# Side-chain changes in a nanobody modelled against YjhB

A glutamate on a loop of the target stood out at the binding site, where it paired with both an arginine and a lysine of the starting nanobody. The target was ADP-ribose pyrophosphatase YjhB, a NUDIX family protein from Oscillospiraceae. All structures and binding outcomes here were computed, and none was measured experimentally.

Target sequence: MAQEKRILGAAVSIICGDDGRILLVKRCDCGKWGIPGGLMEYGETLEQTAVREAKEETGLDIAVDALCGVYSGFISRSTGNQPITASFIAHITGGELFCDHIETDELAWFGRDELPEIYSEQHKAMLHDFFDGARGVWR

Starting nanobody: QVQLQESGGGLVQAGGSLRLSCKASGIRLSKNDVTWYRQAPGKERELVALIYWDGDIDTVDSVKGRFTISRDNVQNTVYLEMNNLKPEDTAVYYCNADDQFYDAAYWGQGTQVTVSS

Computed backbone of the complex, before any changes:
């Protein structure tokens, strides 16, 4: 009955503000922070996933500017699943910042030297690569 | 903080029906694989029914045709409709959510179902 281990598609968006800070979301379940994103749904591209999840989690409309990297070397501890995650760099095109209070407690802007506690090593690696100026990396 | 709260259990005569609910806060159940388990006194916890994050459903043979799992994304709630209940269905029923993106799993406290003959 248990699920077999799966390879999953996922996308996150590093949403950049005017001052070089990025938008992070605080998880209700652990109080730690992450990059907005989620699992790819059937029929979507990874860019569409990033845009949809950003809207759901932050209320913002975004446009993707570049691929920061693709990350496939992390295996879920709870499920054993292995996501292939695209990390996009994006800017705001509309919408209003909105915290859903269902899975997200707080939204906030952070610079490199202000990063809060990040919930996963994968997201830490993505942020490290972004602030180092990475484009099109793979890990 | 995440909370899964089961409800809808109780005492029912054989042949009767109950609807269990698992209401979540702090997570979206539509992004989780959600499983109903049950545990009768002196027995191991066993899987009953599962709804995957993408909406696919599995049920164990012993309850097929009698139990139906479903999800309401607006209410952030997963249900177990239990029909034609039998004394062997007597157990504490637990809701489990397994988050495929955030790599985390959650359990409720359980709700008692008692089926009298």
């Amino acid at each position: 009955m248990a699920q077999e281990k799966r390879i999953l598609g996922a996308a996150v968006s590093i949403i950049c503000g005017d001052d070089g800070r990025i938008l992070l979301v605080k998880r209700c379940d652990c109080g730690k922070w992450g990059i907005p994103g989620g699992l790819m749904e059937y029929g979507e591209t990874l860019e569409q996933t990033a845009v949809r999840e950003a809207k759901e989690e932050t209320g913002l409309d975004i446009a993707v500017d570049a691929l920061c990297g693709v990350y496939s070397g992390f295996i879920s501890r709870s499920t054993g699943n292995q996501p292939i995650t695209a990390s996009f760099i994006a800017h705001i095109t509309g919408g209003e910042l909105f915290c859903d209070h269902i899975e997200t407690d707080e939204l906030a802007w952070f610079g490199r030297d202000e990063l809060p506690e990040i919930y996963s090593e994968q997201h830490k690696a993505m942020l490290h690569d972004f602030f180092d100026g990475a484009r099109g990396v793979w890990r | 903080q995440v909370q899964l709260q089961e409800s809808g259990g109780g005492l029912v005569q054989a042949g009767g029906s109950l609807r269990l609910s698992c209401k979540a806060s702090g997570i979206r159940l539509s992004k989780n694989d959600v499983t109903w388990y049950r545990q009768a006194p002196g027995k191991e916890r066993e899987l009953v029914a599962l709804i995957y994050w993408d909406g696919d459903i599995d049920t164990v043979d012993s309850v097929k045709g009698r139990f139906t799992i479903s999800r309401d994304n607006v209410q952030n709630t997963v249900y177990l409709e239990m029909n034609n209940l039998k004394p062997e269905d007597t157990a504490v029923y637990y809701c489990n959510a397994d988050d495929q993106f955030y790599d985390a799993a959650y359990w409720g406290q359980g709700t008692q179902v008692t089926v009298s003959s």

Numbering runs sequentially along each chain, without an antibody scheme. Changed positions always belong to the binder, and the parent sequence is the best design up to that point.

## 1. Positions 31, 101 and 103

Changing K to R at position 31, F to S at 101 and D to Q at 103 gave a far poorer predicted binder. It could not be placed reliably on the target, so only the old contacts were informative. In CDR1, K31 had formed salt bridges with target E53, E57 and E103. In CDR3, F101 had filled a site including target V12, G37, G38, L39 and H123, while D103 had hydrogen-bonded to the target's S76–S78 loop. Losing the aromatic ring was a plausible cause, though not an isolated one. The starting design remained the parent sequence.

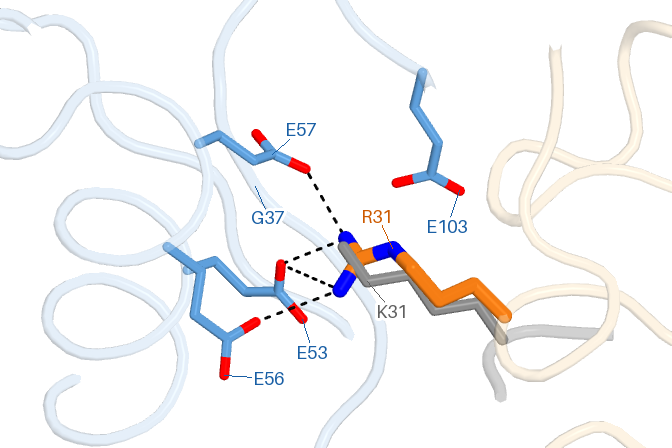
K to R at position 31 near target E53, E56, E57 and E103, with the old side chain gray, the new one orange and target residues blue. Only one of the repeated predictions is pictured each time, with dashes for its possible hydrogen bonds; only those that persist from model to model count as bonds in the text.

## 2. Positions 30 and 102

S to R at position 30, with Y to R at 102, produced a better predicted binder. S30 had made no lasting contact, whereas R30 formed a salt bridge with target E56. R102 kept the backbone hydrogen bond and packing with target R27, and exchanged packing on Y119 for a salt bridge with E103. Added positive charge probably suited this acidic surface, despite the like charge of R27. Both changes were carried forward.

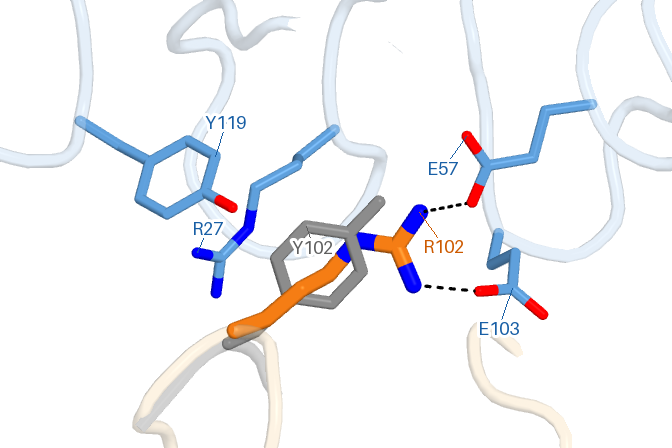
Y to R at position 102, with target R27, E57, E103 and Y119.

## 3. Positions 54 and 106

The variant with D to Y at position 54 and Y to E at 106 was a far poorer predicted binder, with no dependable modelled arrangement. In the parent sequence, D54 in CDR2 paired with target R6, and Y106 packed and hydrogen-bonded against target D29. The changes removed a complementary charge and probably brought one acid close to another, either of which could explain the result. Neither was kept.

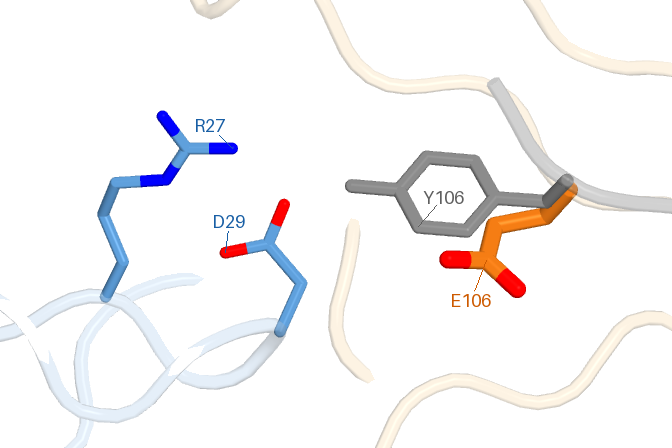
Y to E at position 106, with target R27 and D29.

## 4. Positions 98 and 100

Two CDR3 changes, D to A at position 98 and Q to T at 100, yielded a far better predicted binder. A98 rested against target S78, where D98 had touched T79. T100 preserved the glutamine's packing on target L8 and L39 and its hydrogen bonds to T79 and N81, and also packed against S76, N81 and P83. A short, branched side chain with a hydroxyl appeared to fit this partly polar hollow, although removing the charge at 98 may also have helped. Binder Y52 and A104 gained hydrogen bonds to target E4 and S78, respectively. This variant became the parent sequence.

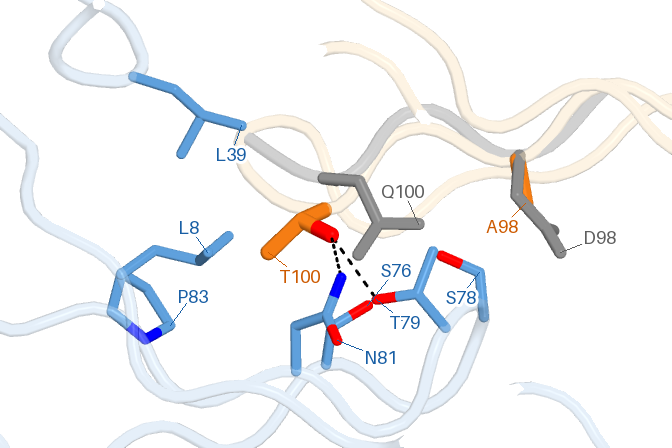
Q to T at position 100 and D to A at 98, with target L8, L39, S76, S78, T79, N81 and P83.

## 5. Positions 28, 53 and 56

R to Y at position 28, W to F at 53 and D to I at 56 together made a better predicted binder. Y28 replaced a salt bridge to target D100 with a hydrogen bond and still lay against I102 and E103. F53 retained packing on target L8 and L39 but not M40 or E41, and I56 gave up a salt bridge with target R6. These contacts, mostly losses, did not explain the gain. All three changes were carried forward.

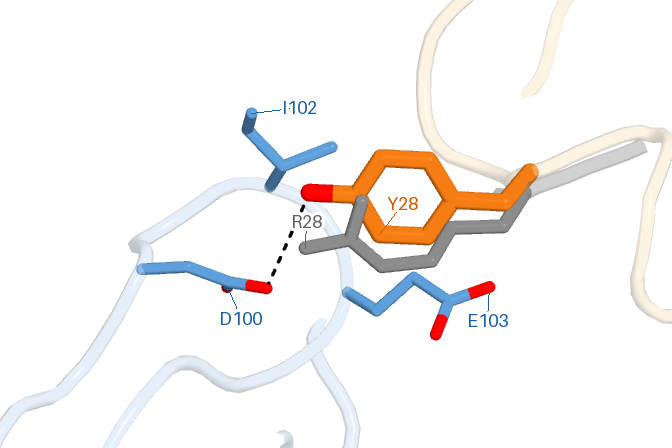
R to Y at position 28, with target D100, I102 and E103.

## 6. Positions 26, 33 and 106

With G to I at position 26, D to H at 33 and Y to H at 106, the nanobody was a poorer predicted binder. I26 and H106 both packed on target D29, and H106 kept the hydrogen bond to it. However, H33 lost the aspartate's hydrogen bonds to target Q3 and N81, and binder L50 and Y52 came away from Q3. This suggested that D33 helped organize that edge of the interface. The parent sequence was retained.

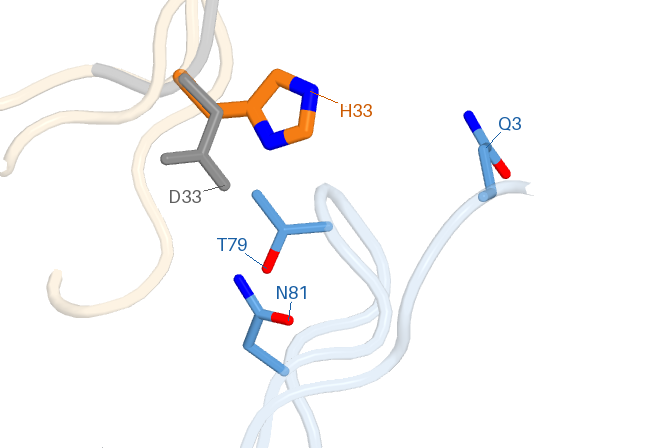
D to H at position 33, with target Q3, T79 and N81.

## 7. Positions 58, 100 and 103

Changing D to F at position 58, T to S at 100 and D to H at 103 resulted in a poorer predicted binder. F58 touched target A2 instead of M1. S100 still hydrogen-bonded to target T79 and N81 but, lacking threonine's methyl group, lost the surrounding packing. H103 stayed against target F74 without the hydrogen bonds to S76 and the backbone of R77 and S78, where a carboxylate is a natural acceptor. Either CDR3 loss could have mattered, and the variant was dropped.

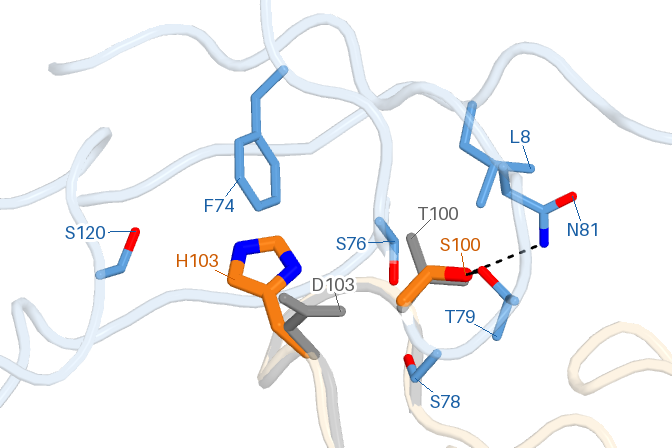
T to S at position 100 and D to H at 103, with target residues including L8, F74, S76, S78, T79 and N81.

## 8. Positions 26, 53 and 99

G to S at position 26, F to H at 53 and D to S at 99 gave a comparable predicted binder. Positions 26 and 99 only grazed the target before and after, and H53 packed on target L8 and L39 as phenylalanine had. A more polar ring thus seemed acceptable there. The parent sequence stood.

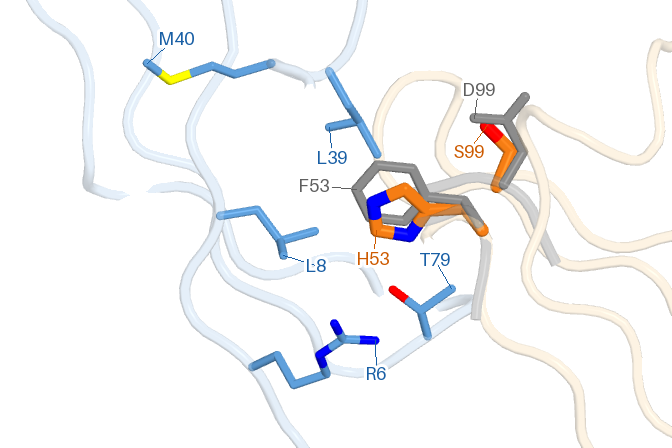
F to H at position 53 and D to S at 99, with target R6, L8, L39, M40 and T79.

## 9. Positions 102 and 104

The variant carrying R to H at position 102 and A to T at 104 was neither a better nor a poorer predicted binder. H102 lost the salt bridge to target E103 but also the like-charge approach to R27, effects that may have cancelled. Backbone hydrogen bonds, which depend little on the side chain, persisted from 102 to target R27 and from 104 to target S78. The changes were not adopted.

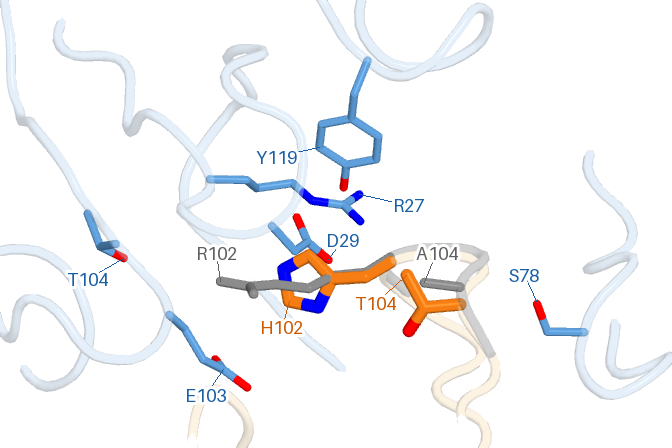
R to H at position 102 and A to T at 104, with target R27, D29, S78, E103, T104 and Y119.

## 10. Positions 59 and 102

T to S at position 59 and R to K at 102 left an essentially equivalent predicted binder. Position 59 hardly reached target M1 with either residue. K102 kept the packing and backbone hydrogen bond with target R27 and the salt bridge with E103, again suggesting latitude at this position. The parent sequence was unchanged.

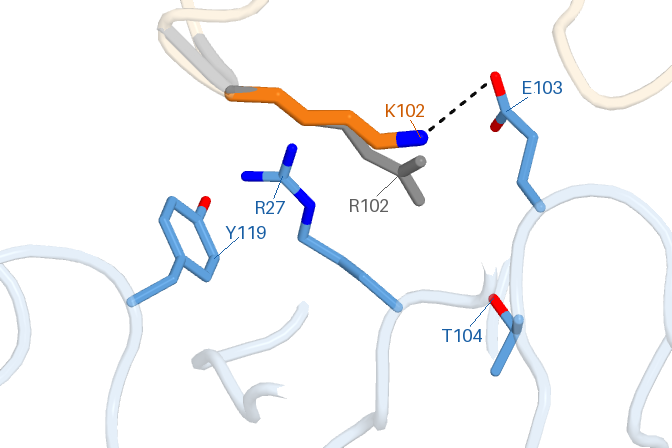
R to K at position 102, with target R27, E103, T104 and Y119.

## 11. Positions 31 and 53

K to R at position 31, paired with F to I at 53, gave a similar predicted binder. R31 kept the salt bridge to target E103 and exchanged E57 for E53 and E56, so the acidic cluster apparently accepted either base. I53 touched target L39 but no longer L8. Neither change was kept, but the result pointed toward positions 101 and 103 as the likelier causes of the loss in variant 1.

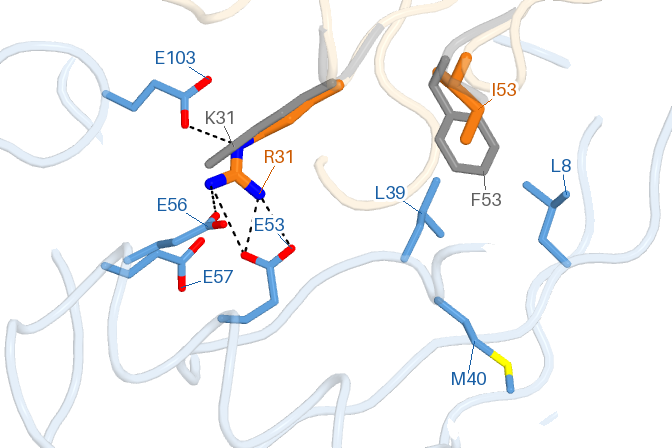
K to R at position 31 and F to I at 53, with target L8, L39, M40, E53, E56, E57 and E103.

## 12. Positions 33, 50 and 100

Combining D to L at position 33, L to Q at 50 and T to S at 100 produced a poorer predicted binder. The nonpolar L33 side chain could not hydrogen-bond to target Q3 or N81, and Q50 lost the leucine's packing on Q3. S100 again held its hydrogen bonds while losing its packing. Each change removed contacts, so none could be singled out, and the parent sequence remained.

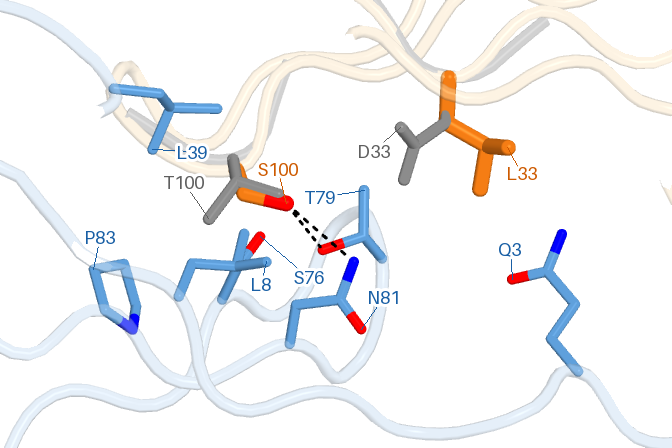
T to S at position 100 and D to L at 33, with target Q3, L8, L39, S76, T79, N81 and P83.

## 13. Positions 30 and 100

R to S at position 30 and T to Q at 100, both returns to the starting residue, made a far poorer predicted binder. The salt bridge to target E56 disappeared. Q100 hydrogen-bonded to target T79 and N81 but did not pack on S76 or P83, and binder D33 and Y52 also lost contacts. The result supported R30 and T100 jointly, and both stayed.

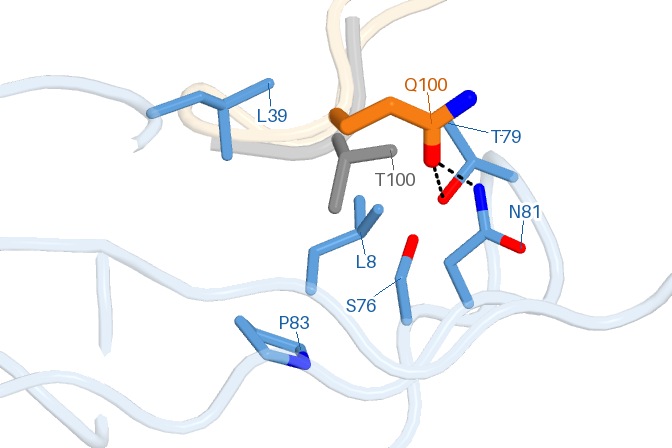
T to Q at position 100, with target L8, L39, S76, T79, N81 and P83.

## 14. Positions 100 and 106

The variant with T to Y at position 100 and Y to T at 106 was a far poorer predicted binder. Y100 reached target R6 but lost the hydrogen bonds to T79 and N81 and the packing on L39, S76 and P83, suggesting that the ring was too large for the hollow. Binder D33 paired with target R6 instead of Q3 and N81, while the short T106 lost touch with target D29. The variant was set aside.

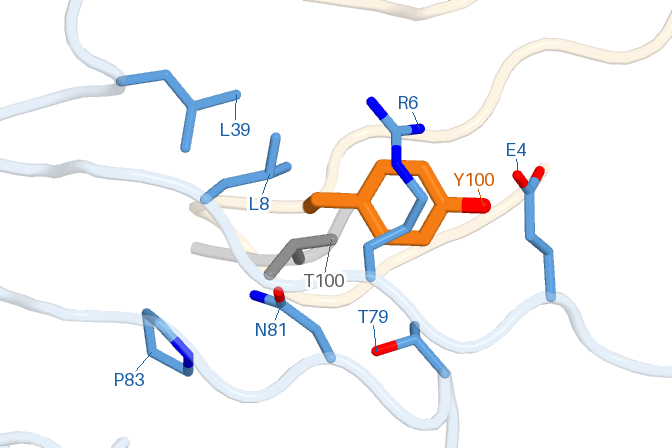
T to Y at position 100, with target E4, R6, L8, L39, T79, N81 and P83.

## 15. Positions 33 and 99

D to E at position 33 and D to F at 99 gave a poorer predicted binder. E33 preserved the hydrogen bonds to target Q3 and N81 and added packing on T79, while F99 scarcely met the target. These contacts did not account for the decline. The bulkier residues may have disturbed their neighbours, since binder K31 lost target E57, Y52 lost packing on Q3, and T100 lost L39. Neither change was kept.

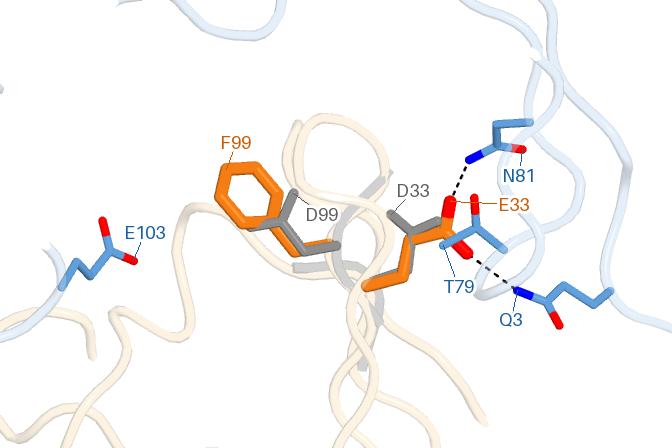
D to E at position 33 and D to F at 99, with target Q3, T79, N81 and E103.

## Final design and what the target favored

Variant 5 was the best overall, a far better predicted binder than the start, with a confidently modelled interface. It differed from the start by Y28, R30, F53, I56, A98, T100 and R102.

Final sequence: QVQLQESGGGLVQAGGSLRLSCKASGIYLRKNDVTWYRQAPGKERELVALIYFDGIIDTVDSVKGRFTISRDNVQNTVYLEMNNLKPEDTAVYYCNAADTFRDAAYWGQGTQVTVSS

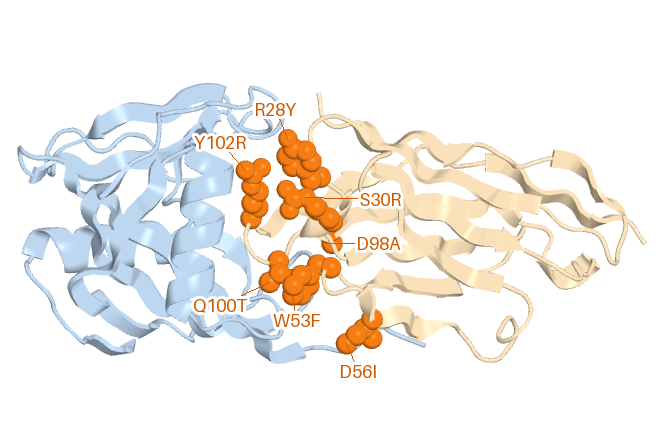
The final complex, with the target pale blue, the binder pale orange and side chains that differ from the start as orange spheres.

Because changes always came in groups, the preferences at single positions were inferences. In CDR3, the predictions favored a compact, branched hydroxyl side chain at 100, between target L8, T79, N81 and P83. They also favored keeping phenylalanine at 101 against target V12, L39 and H123, aspartate at 103 for the S76–S78 loop, and a hydrogen-bonding ring at 106 beside D29. In CDR1 and CDR2, they favored basic residues at 30 and 31 facing the target's glutamates, aspartate at 33 for Q3 and N81, and aspartate at 54 opposite R6. Positions 53, 59, 102 and 104 tolerated the alternatives tried on the best design.

The predictions argued against smaller or larger residues at 100, against replacing D33 even with glutamate, and against combinations that removed the ring at 101 or placed an acid at 106.